User: The target is a bacterial mRNA interferase.

Target sequence: MKRGEIWWVSLDPTQGSEIKKIRPCLVLTNDTLNRLRKTVFVVPLSTAAKSHPPITVEVVCQNKPAVAIVDQVRAVGKHRLKSKIEQSSVKTFTTVTKALSDILEIA

Starting minibinder: DEELAKLPMSWRGFKFIFIVLVNTLKREGISSKELDKIIKEASKAGDEYKENTENSNDKKKTKKLSKKRFKLFDKLDDFIVQ

Structure prediction before any mutation:
């Protein structure tokens, strides 16, 4: 996996009634970190979520609108990245990293 | 590892890694006295890294602190993957 790729990722269920799901996720960590570490950082994408920047932001996945749930960035074991979907556009990646920066600077 | 220590990383970059790892552990409900000790060590190492990069330009100390931080992050990764 490489920086800016979108993958099908098996996410653990959070507390509550939600069922464990495989979701598209954007890979944030650079290629060196991804090669040398046991975990990779990802941001989940959703077609059902509403955009509320900087918490959730509009992106494109497979030429369709989607929403990156930026505040749900997490570390996952590499074995959870199941299948590559695509390399994200520069615009998609930049939109997400700017949202992350805004969240960190606000906090 | 030596290769990780050569990776250029701002103190904010290290802090981002730390925050994401800690929040991941909290989200998964992983907790122990051992984990708490590692988190405290990683937080202290972050403060030392920030102080060194803002107050001095000692590249040898920066590399040593970078190795220490990645070793602590590797320990946190072990809790996440197993």
């Amino acid at each position: 996996m490489k920086r800016g790729e979108i993958w099908w990722v098996s996410l653990d269920p959070t507390q509550g009634s939600e069922i464990k799901k495989i979701r598209p996720c954007l890979v944030l960590t650079n290629d060196t970190l991804n090669r040398l570490r046991k975990t990779v950082f990802v941001v989940p994408l959703s077609t059902a979520a509403k955009s509320h920047p900087p918490i959730t932001v509009e992106v494109v996945c497979q030429n369709k609108p989607a929403v990156a749930i930026v505040d749900q960035v997490r570390a996952v074991g590499k074995h959870r990245l199941k299948s590559k979907i695509e390399q994200s556009s520069v615009k998609t990646f930049t939109t997400v990293t700017k949202a992350l920066s805004d969240i960190l600077e606000i906090a | 590892d030596e290769e990780l220590a050569k990776l250029p990383m701002s103190w904010r970059g290290f802090k981002f890694i730390f925050i994401v790892l800690v929040n991941t552990l909290k989200r998964e409900g992983i907790s122990s006295k051992e984990l708490d000790k590692i988190i405290k060590e990683a937080s202290k190492a972050g403060d030392e890294y920030k102080e060194n990069t803002e107050n001095s330009n000692d590249k040898k100390k920066t590399k040593k602190l970078s190795k220490k931080r990645f070793k602590l992050f590797d320990k946190l990764d072990d809790f996440i993957v197993q």

All structures are models, and the effects on binding are predicted from them rather than measured.

What do the binder changes Arg27Gln and Phe73Glu do in the first round?

Reply: Predicted affinity falls, so the starting design remains the reference. Gln27 removes a positive charge near target Arg74 but makes little contact. Glu73 gains a salt bridge to target Arg37, while binder Phe70 loses its packing against target Leu33, which may offset the better charge pairing.

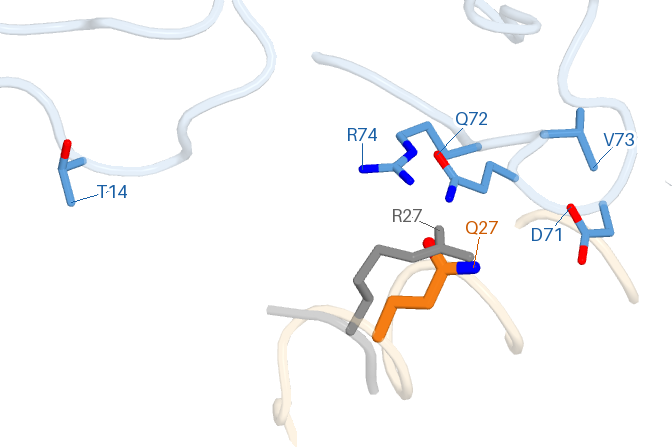
Arg27Gln near target Asp71, Val73 and Arg74, with the old side chain gray, the new one orange and target residues blue. Throughout, dashed lines are the polar contacts of just the one model drawn; the text goes by what most predictions agree on, which may be fewer bonds.

User: What about Ile17Met with Val81Ile?

Reply: The modelled interface improves, and this becomes the reference. In binder helix 2, Ile17 packed only against target Phe41, whereas the longer, flexible methionine also reaches target Leu33 and Arg37. In helix 4, Ile81 rests against target Lys38, which valine only grazed. Either change could contribute.

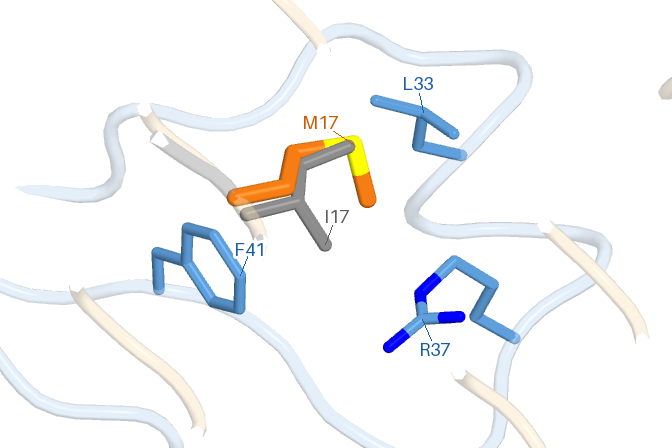
Ile17Met beside target Leu33, Arg37 and Phe41.

User: On that reference, how do Met17Gln, Val20Trp and Glu28Tyr fare?

Reply: They are computed to be strongly unfavorable. No reliable bound arrangement emerges, so the new contacts are unknown. Tryptophan may be too large for valine's place against target Phe41, Val73 and Arg74, and polar glutamine may suit methionine's largely hydrophobic site poorly.

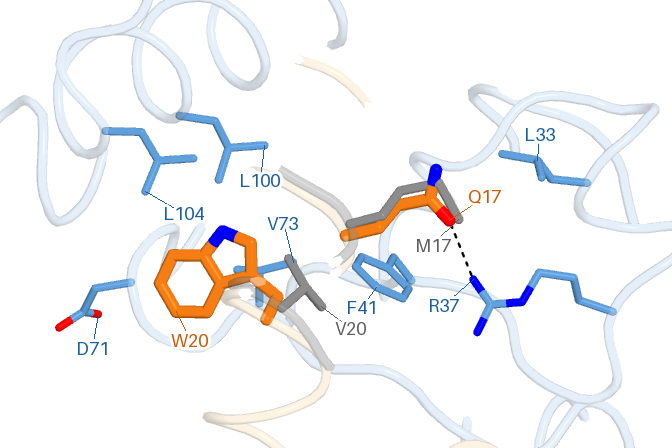
Val20Trp and Met17Gln with target Leu33, Phe41 and Val73.

User: And Leu7Phe with Met17Ile?

Reply: The pair is predicted to impair binding. Phe7, in a binder loop, meets target Thr32 and Leu33 just as leucine did. Ile17 keeps target Phe41 but gives up Leu33 and Arg37, a plausible source of the decline.

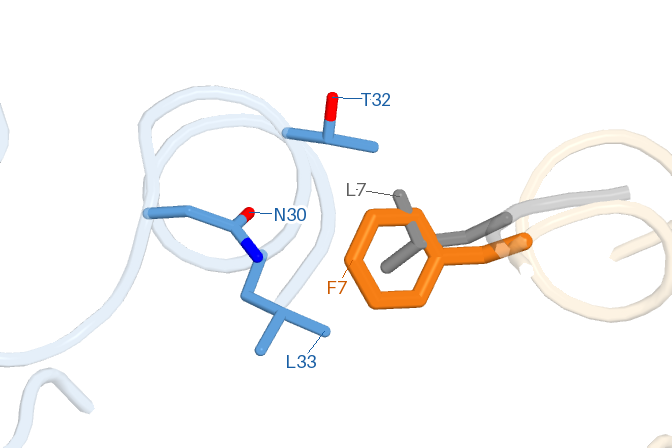
Leu7Phe beside target Asn30, Thr32 and Leu33.

User: What follows from Glu3Ile, Phe16Leu and Asp74Glu?

Reply: The modelled interface deteriorates. Binder Phe16 lay against target Phe41, Leu100 and Leu104, and the smaller leucine retains only Leu100. In helix 1, Ile3 cannot form glutamate's salt bridge to target Arg35, and binder Leu4 loses target Leu36. Binder position 74 only brushes target Arg37 either way.

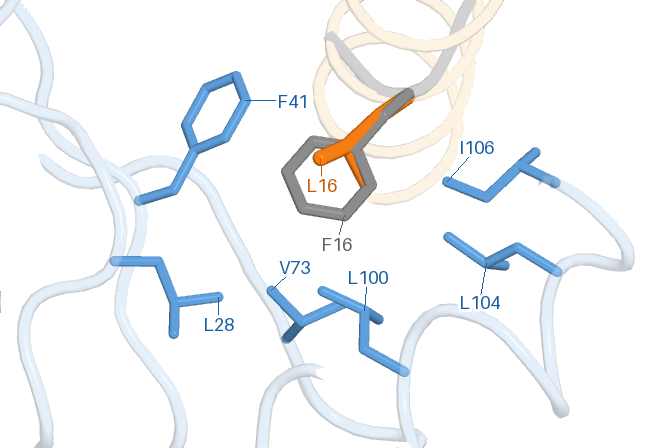
Phe16Leu among target Phe41, Leu100 and Leu104.

User: How about Glu3Tyr, Leu4Asn and Met17Tyr?

Reply: Predicted affinity falls. Tyr17 keeps methionine's partners, and both it and binder Phe73 gain hydrogen bonds with target Arg37. The losses seem to weigh more: Tyr3 lacks the salt bridge to target Arg35, polar Asn4 leaves target Leu36, and binder Phe70 parts from target Leu33.

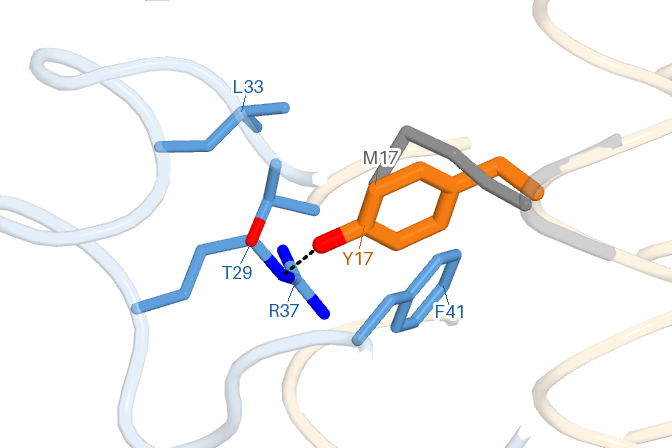
Met17Tyr with target Leu33, Arg37 and Phe41.

User: What happens with Val20Tyr and Glu28Asp?

Reply: The modelled interface deteriorates sharply. Tyr20 keeps target Phe41 and Val73 and trades Arg74 for Leu100 and Leu104. Asp28 gains a salt bridge to target Arg74, whose charge no longer lies close to binder Arg27. These contacts do not explain the drop, although both aromatic replacements of Val20 accompany large setbacks, suggesting limited room.

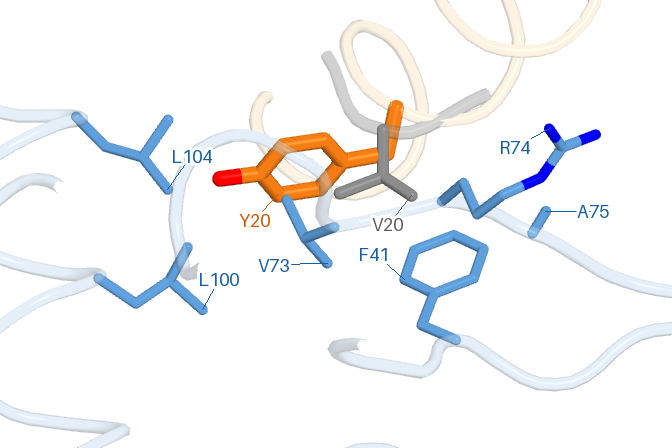
Val20Tyr among target Phe41, Val73, Leu100 and Leu104.

User: Suppose the changes are Leu4Phe, Leu7Val and Arg27Tyr?

Reply: That combination is computed to be unfavorable. The shorter Val7 only skims target Thr32 and Leu33. Tyr27 keeps the hydrogen bond that the reference's arginine makes to the target Asp71 backbone, but loses packing with Gln72. These losses may outweigh the gains, which include Phe4 reaching target Arg37 and binder Arg12 and Phe16 reaching target Ile106.

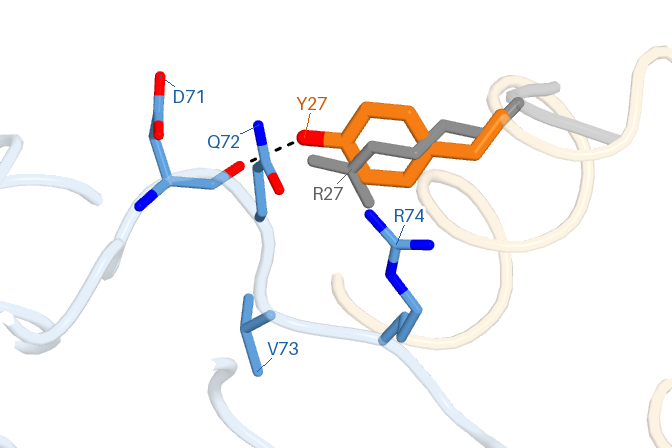
Arg27Tyr near target Asp71, Gln72 and Arg74.

User: What do Met17Ile and Ser66Gln give?

Reply: They are predicted to impair binding. Binder position 66 has no lasting target contact with either side chain, while Ile17 again loses target Leu33 and Arg37. This points to methionine's reach being useful, though an indirect effect of Gln66 remains possible.

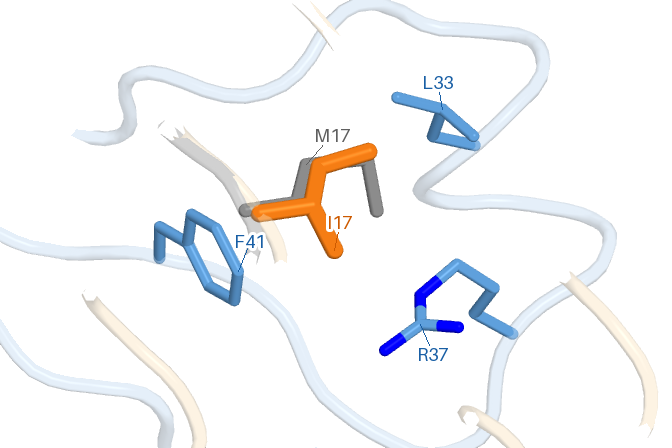
Met17Ile beside target Leu33, Arg37 and Phe41.

User: How does a round with Asn23Met, Lys26Ala and Glu28Leu turn out?

Reply: Predicted affinity rises, and all three helix 2 changes enter the reference. Met23 lightly touches target Asp71, Val73 and Leu104, while Ala26 and Leu28, like the three old residues, make no persistent contact. Elsewhere, binder Phe16 gains target Ile106 and binder Ile81 gains target Thr39. The benefit may be indirect and cannot be assigned to one change.

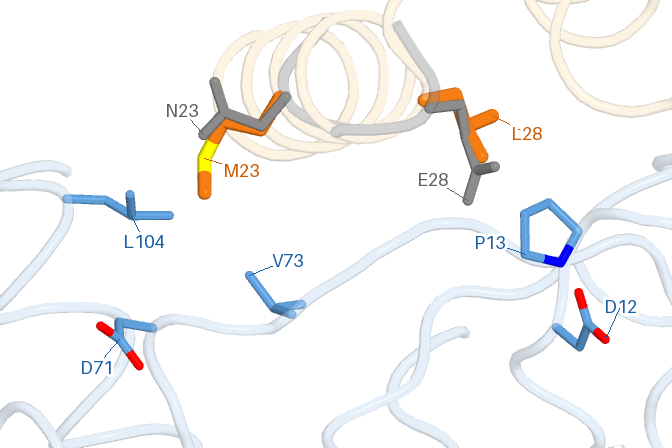
Glu28Leu and Asn23Met with target Asp71, Val73 and Leu104.

User: From there, what about Leu7Phe and Phe14Leu?

Reply: The modelled interface deteriorates, despite a salt bridge gained between binder Asp74 and target Arg37. Phe7 keeps target Thr32 but exchanges hydrophobic Leu33 for polar Asn30, perhaps a poorer partner for its ring. Binder position 14 stays off the interface.

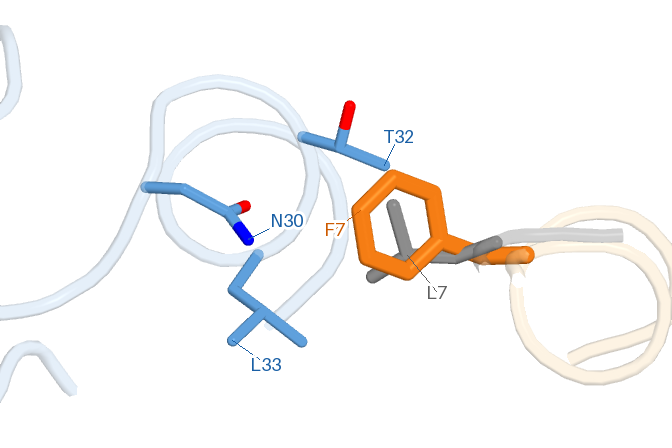
Leu7Phe near target Asn30, Thr32 and Leu33.

User: And Leu7Phe with Phe16Met and Ile19Lys?

Reply: Predicted affinity falls. Met16 holds only target Ile106, giving up the ring's contacts with Phe41, Leu100 and Leu104. Phe7 adds target Asn30, and Lys19 packs against target Leu104 and hydrogen bonds to its backbone, where isoleucine made only glancing contact. The lost hydrophobic packing is one possible cause.

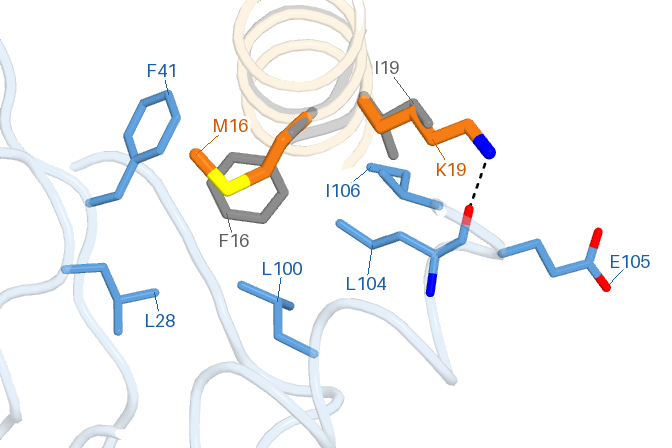
Phe16Met and Ile19Lys among target Phe41, Leu100, Leu104 and Ile106.

User: What if Leu7Phe comes with Arg12Lys and Lys15Leu?

Reply: This set is predicted to impair binding severely. Phe7 again adds target Asn30. Lys12 and Leu15 both settle against target Ile106, which their predecessors touched faintly at most, while binder Phe16 loses it. The new contacts may displace a more useful one.

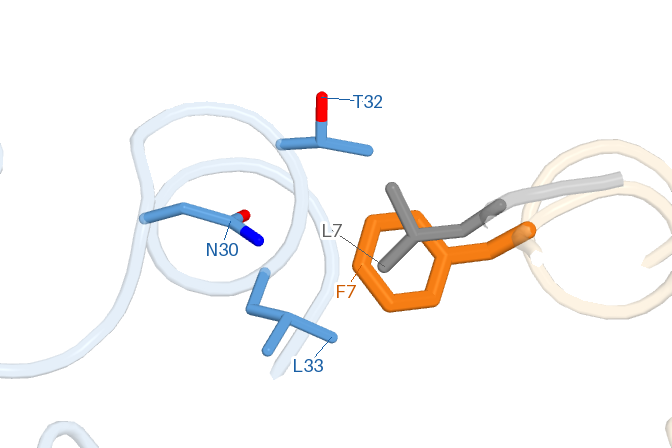
Leu7Phe with target Asn30, Thr32 and Leu33.

User: How do just Leu7Phe and Ile19Lys compare with the reference?

Reply: They are computed to be unfavorable. Phe7 adds target Asn30, Lys19 hydrogen bonds to the target Leu104 backbone, and binder Thr24 gains packing with target Arg74, so the contacts offer no clear explanation. The pair evidently does not need Phe16Met to fall behind.

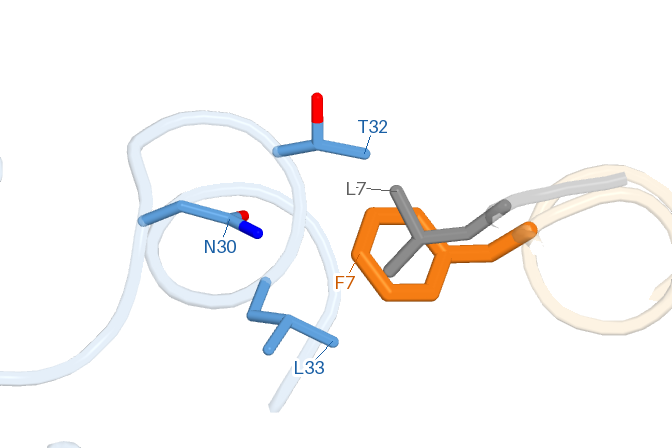
Leu7Phe alongside target Asn30, Thr32 and Leu33.

User: What is the effect of Leu7Phe, Lys15Leu and Glu48Leu?

Reply: Predicted affinity falls steeply. Phe7 swaps target Thr32 for Asn30, and binder Phe16 loses target Ile106. Binder positions 15 and 48 have no stable target contact before or after. Both rounds containing Lys15Leu lose that Phe16 contact and drop far, which casts suspicion on the change without isolating it.

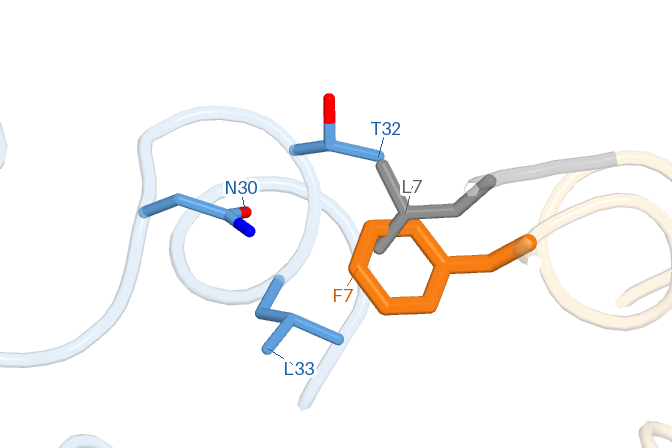
Leu7Phe and nearby target Asn30, Thr32 and Leu33.

User: What about Phe18Met with Ile19Lys?

Reply: The modelled interface deteriorates. Lys19 again engages target Leu104 and its backbone, binder Arg12 gains a hydrogen bond to target Ser101, and binder Asp74 pairs with target Arg37. Binder position 18 stays off the interface. The gains leave the result unexplained, but partly burying lysine's charge could be costly, or Phe18 may support the binder's fold.

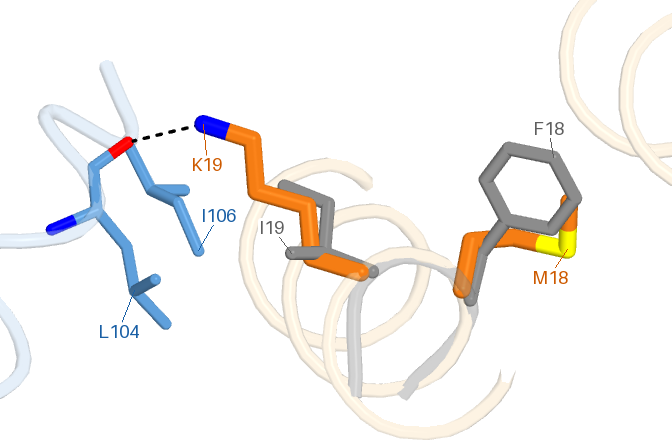
Ile19Lys and Phe18Met with target Leu104 and Ile106.

User: And Met17Leu with Val20Ile?

Reply: These are predicted to impair binding. Leu17 keeps target Leu33 and Phe41 but misses Arg37, while Ile20 has the same partners as valine. Binder Met9 gains target Leu33. Shorter reach at position 17 or extra bulk at 20 could be responsible.

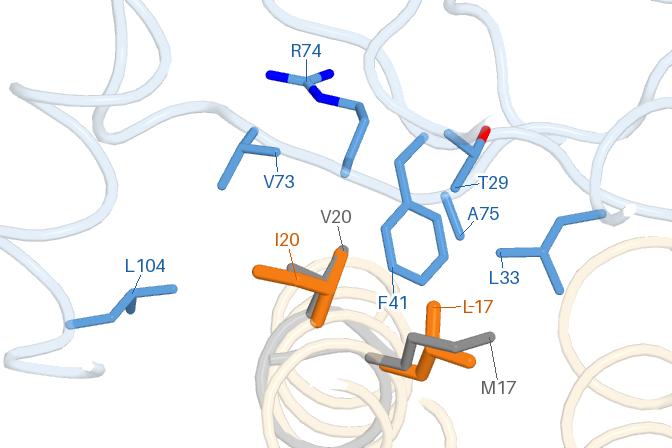
Val20Ile and Met17Leu among target Leu33, Phe41, Val73 and Arg74.

User: Which design is best overall?

Reply: The predictions favor the reference carrying Ile17Met, Asn23Met, Lys26Ala, Glu28Leu and Val81Ile. Its interface is modelled with confidence and improves on the start.

Final sequence: DEELAKLPMSWRGFKFMFIVLVMTLARLGISSKELDKIIKEASKAGDEYKENTENSNDKKKTKKLSKKRFKLFDKLDDFIIQ

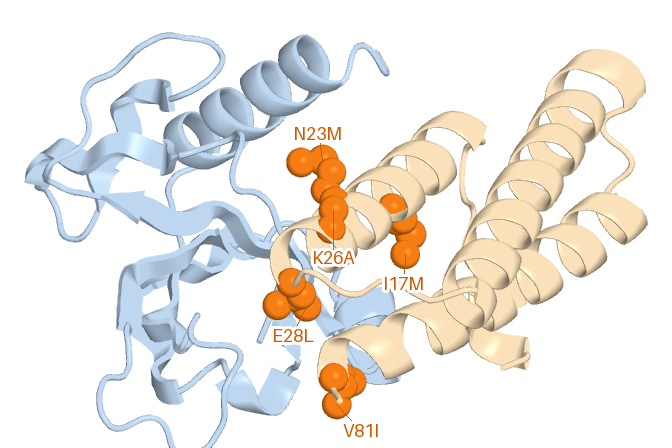
The whole final complex, with the target pale blue, the binder pale orange and side chains that differ from the start as orange spheres.

User: What does this target want from a binder?

Reply: The predictions favor a closely fitted hydrophobic helix face over target Phe41. On the binder, that means an aromatic Phe16 extending to target Leu100, Leu104 and Ile106, a flexible Met17 reaching target Leu33 and Arg37, a compact Val20 and an aliphatic Leu21. Further along, binder Thr24 and Arg27 donate hydrogen bonds to the target backbone.

Around this core, binder Leu4, Leu7 and Phe70 cover target Leu33 and Leu36, and binder Ile81 lies against target Lys38 and Thr39. Acidic side chains meet the target's positive charges: binder Glu3 pairs with target Arg35, binder Asp77 with target Arg37, and binder Asp74 and Asp78 with target Lys38.

The predictions disfavor designs with large aromatics at binder position 20, smaller side chains at 16, branched ones at 17, or replacements for Glu3 or Leu7, as well as those with Lys15Leu or Ile19Lys. Because the changes came in groups, these preferences are inferences. Added hydrogen bonds or salt bridges are often not enough to raise predicted affinity, so preserving the hydrophobic fit appears to come first.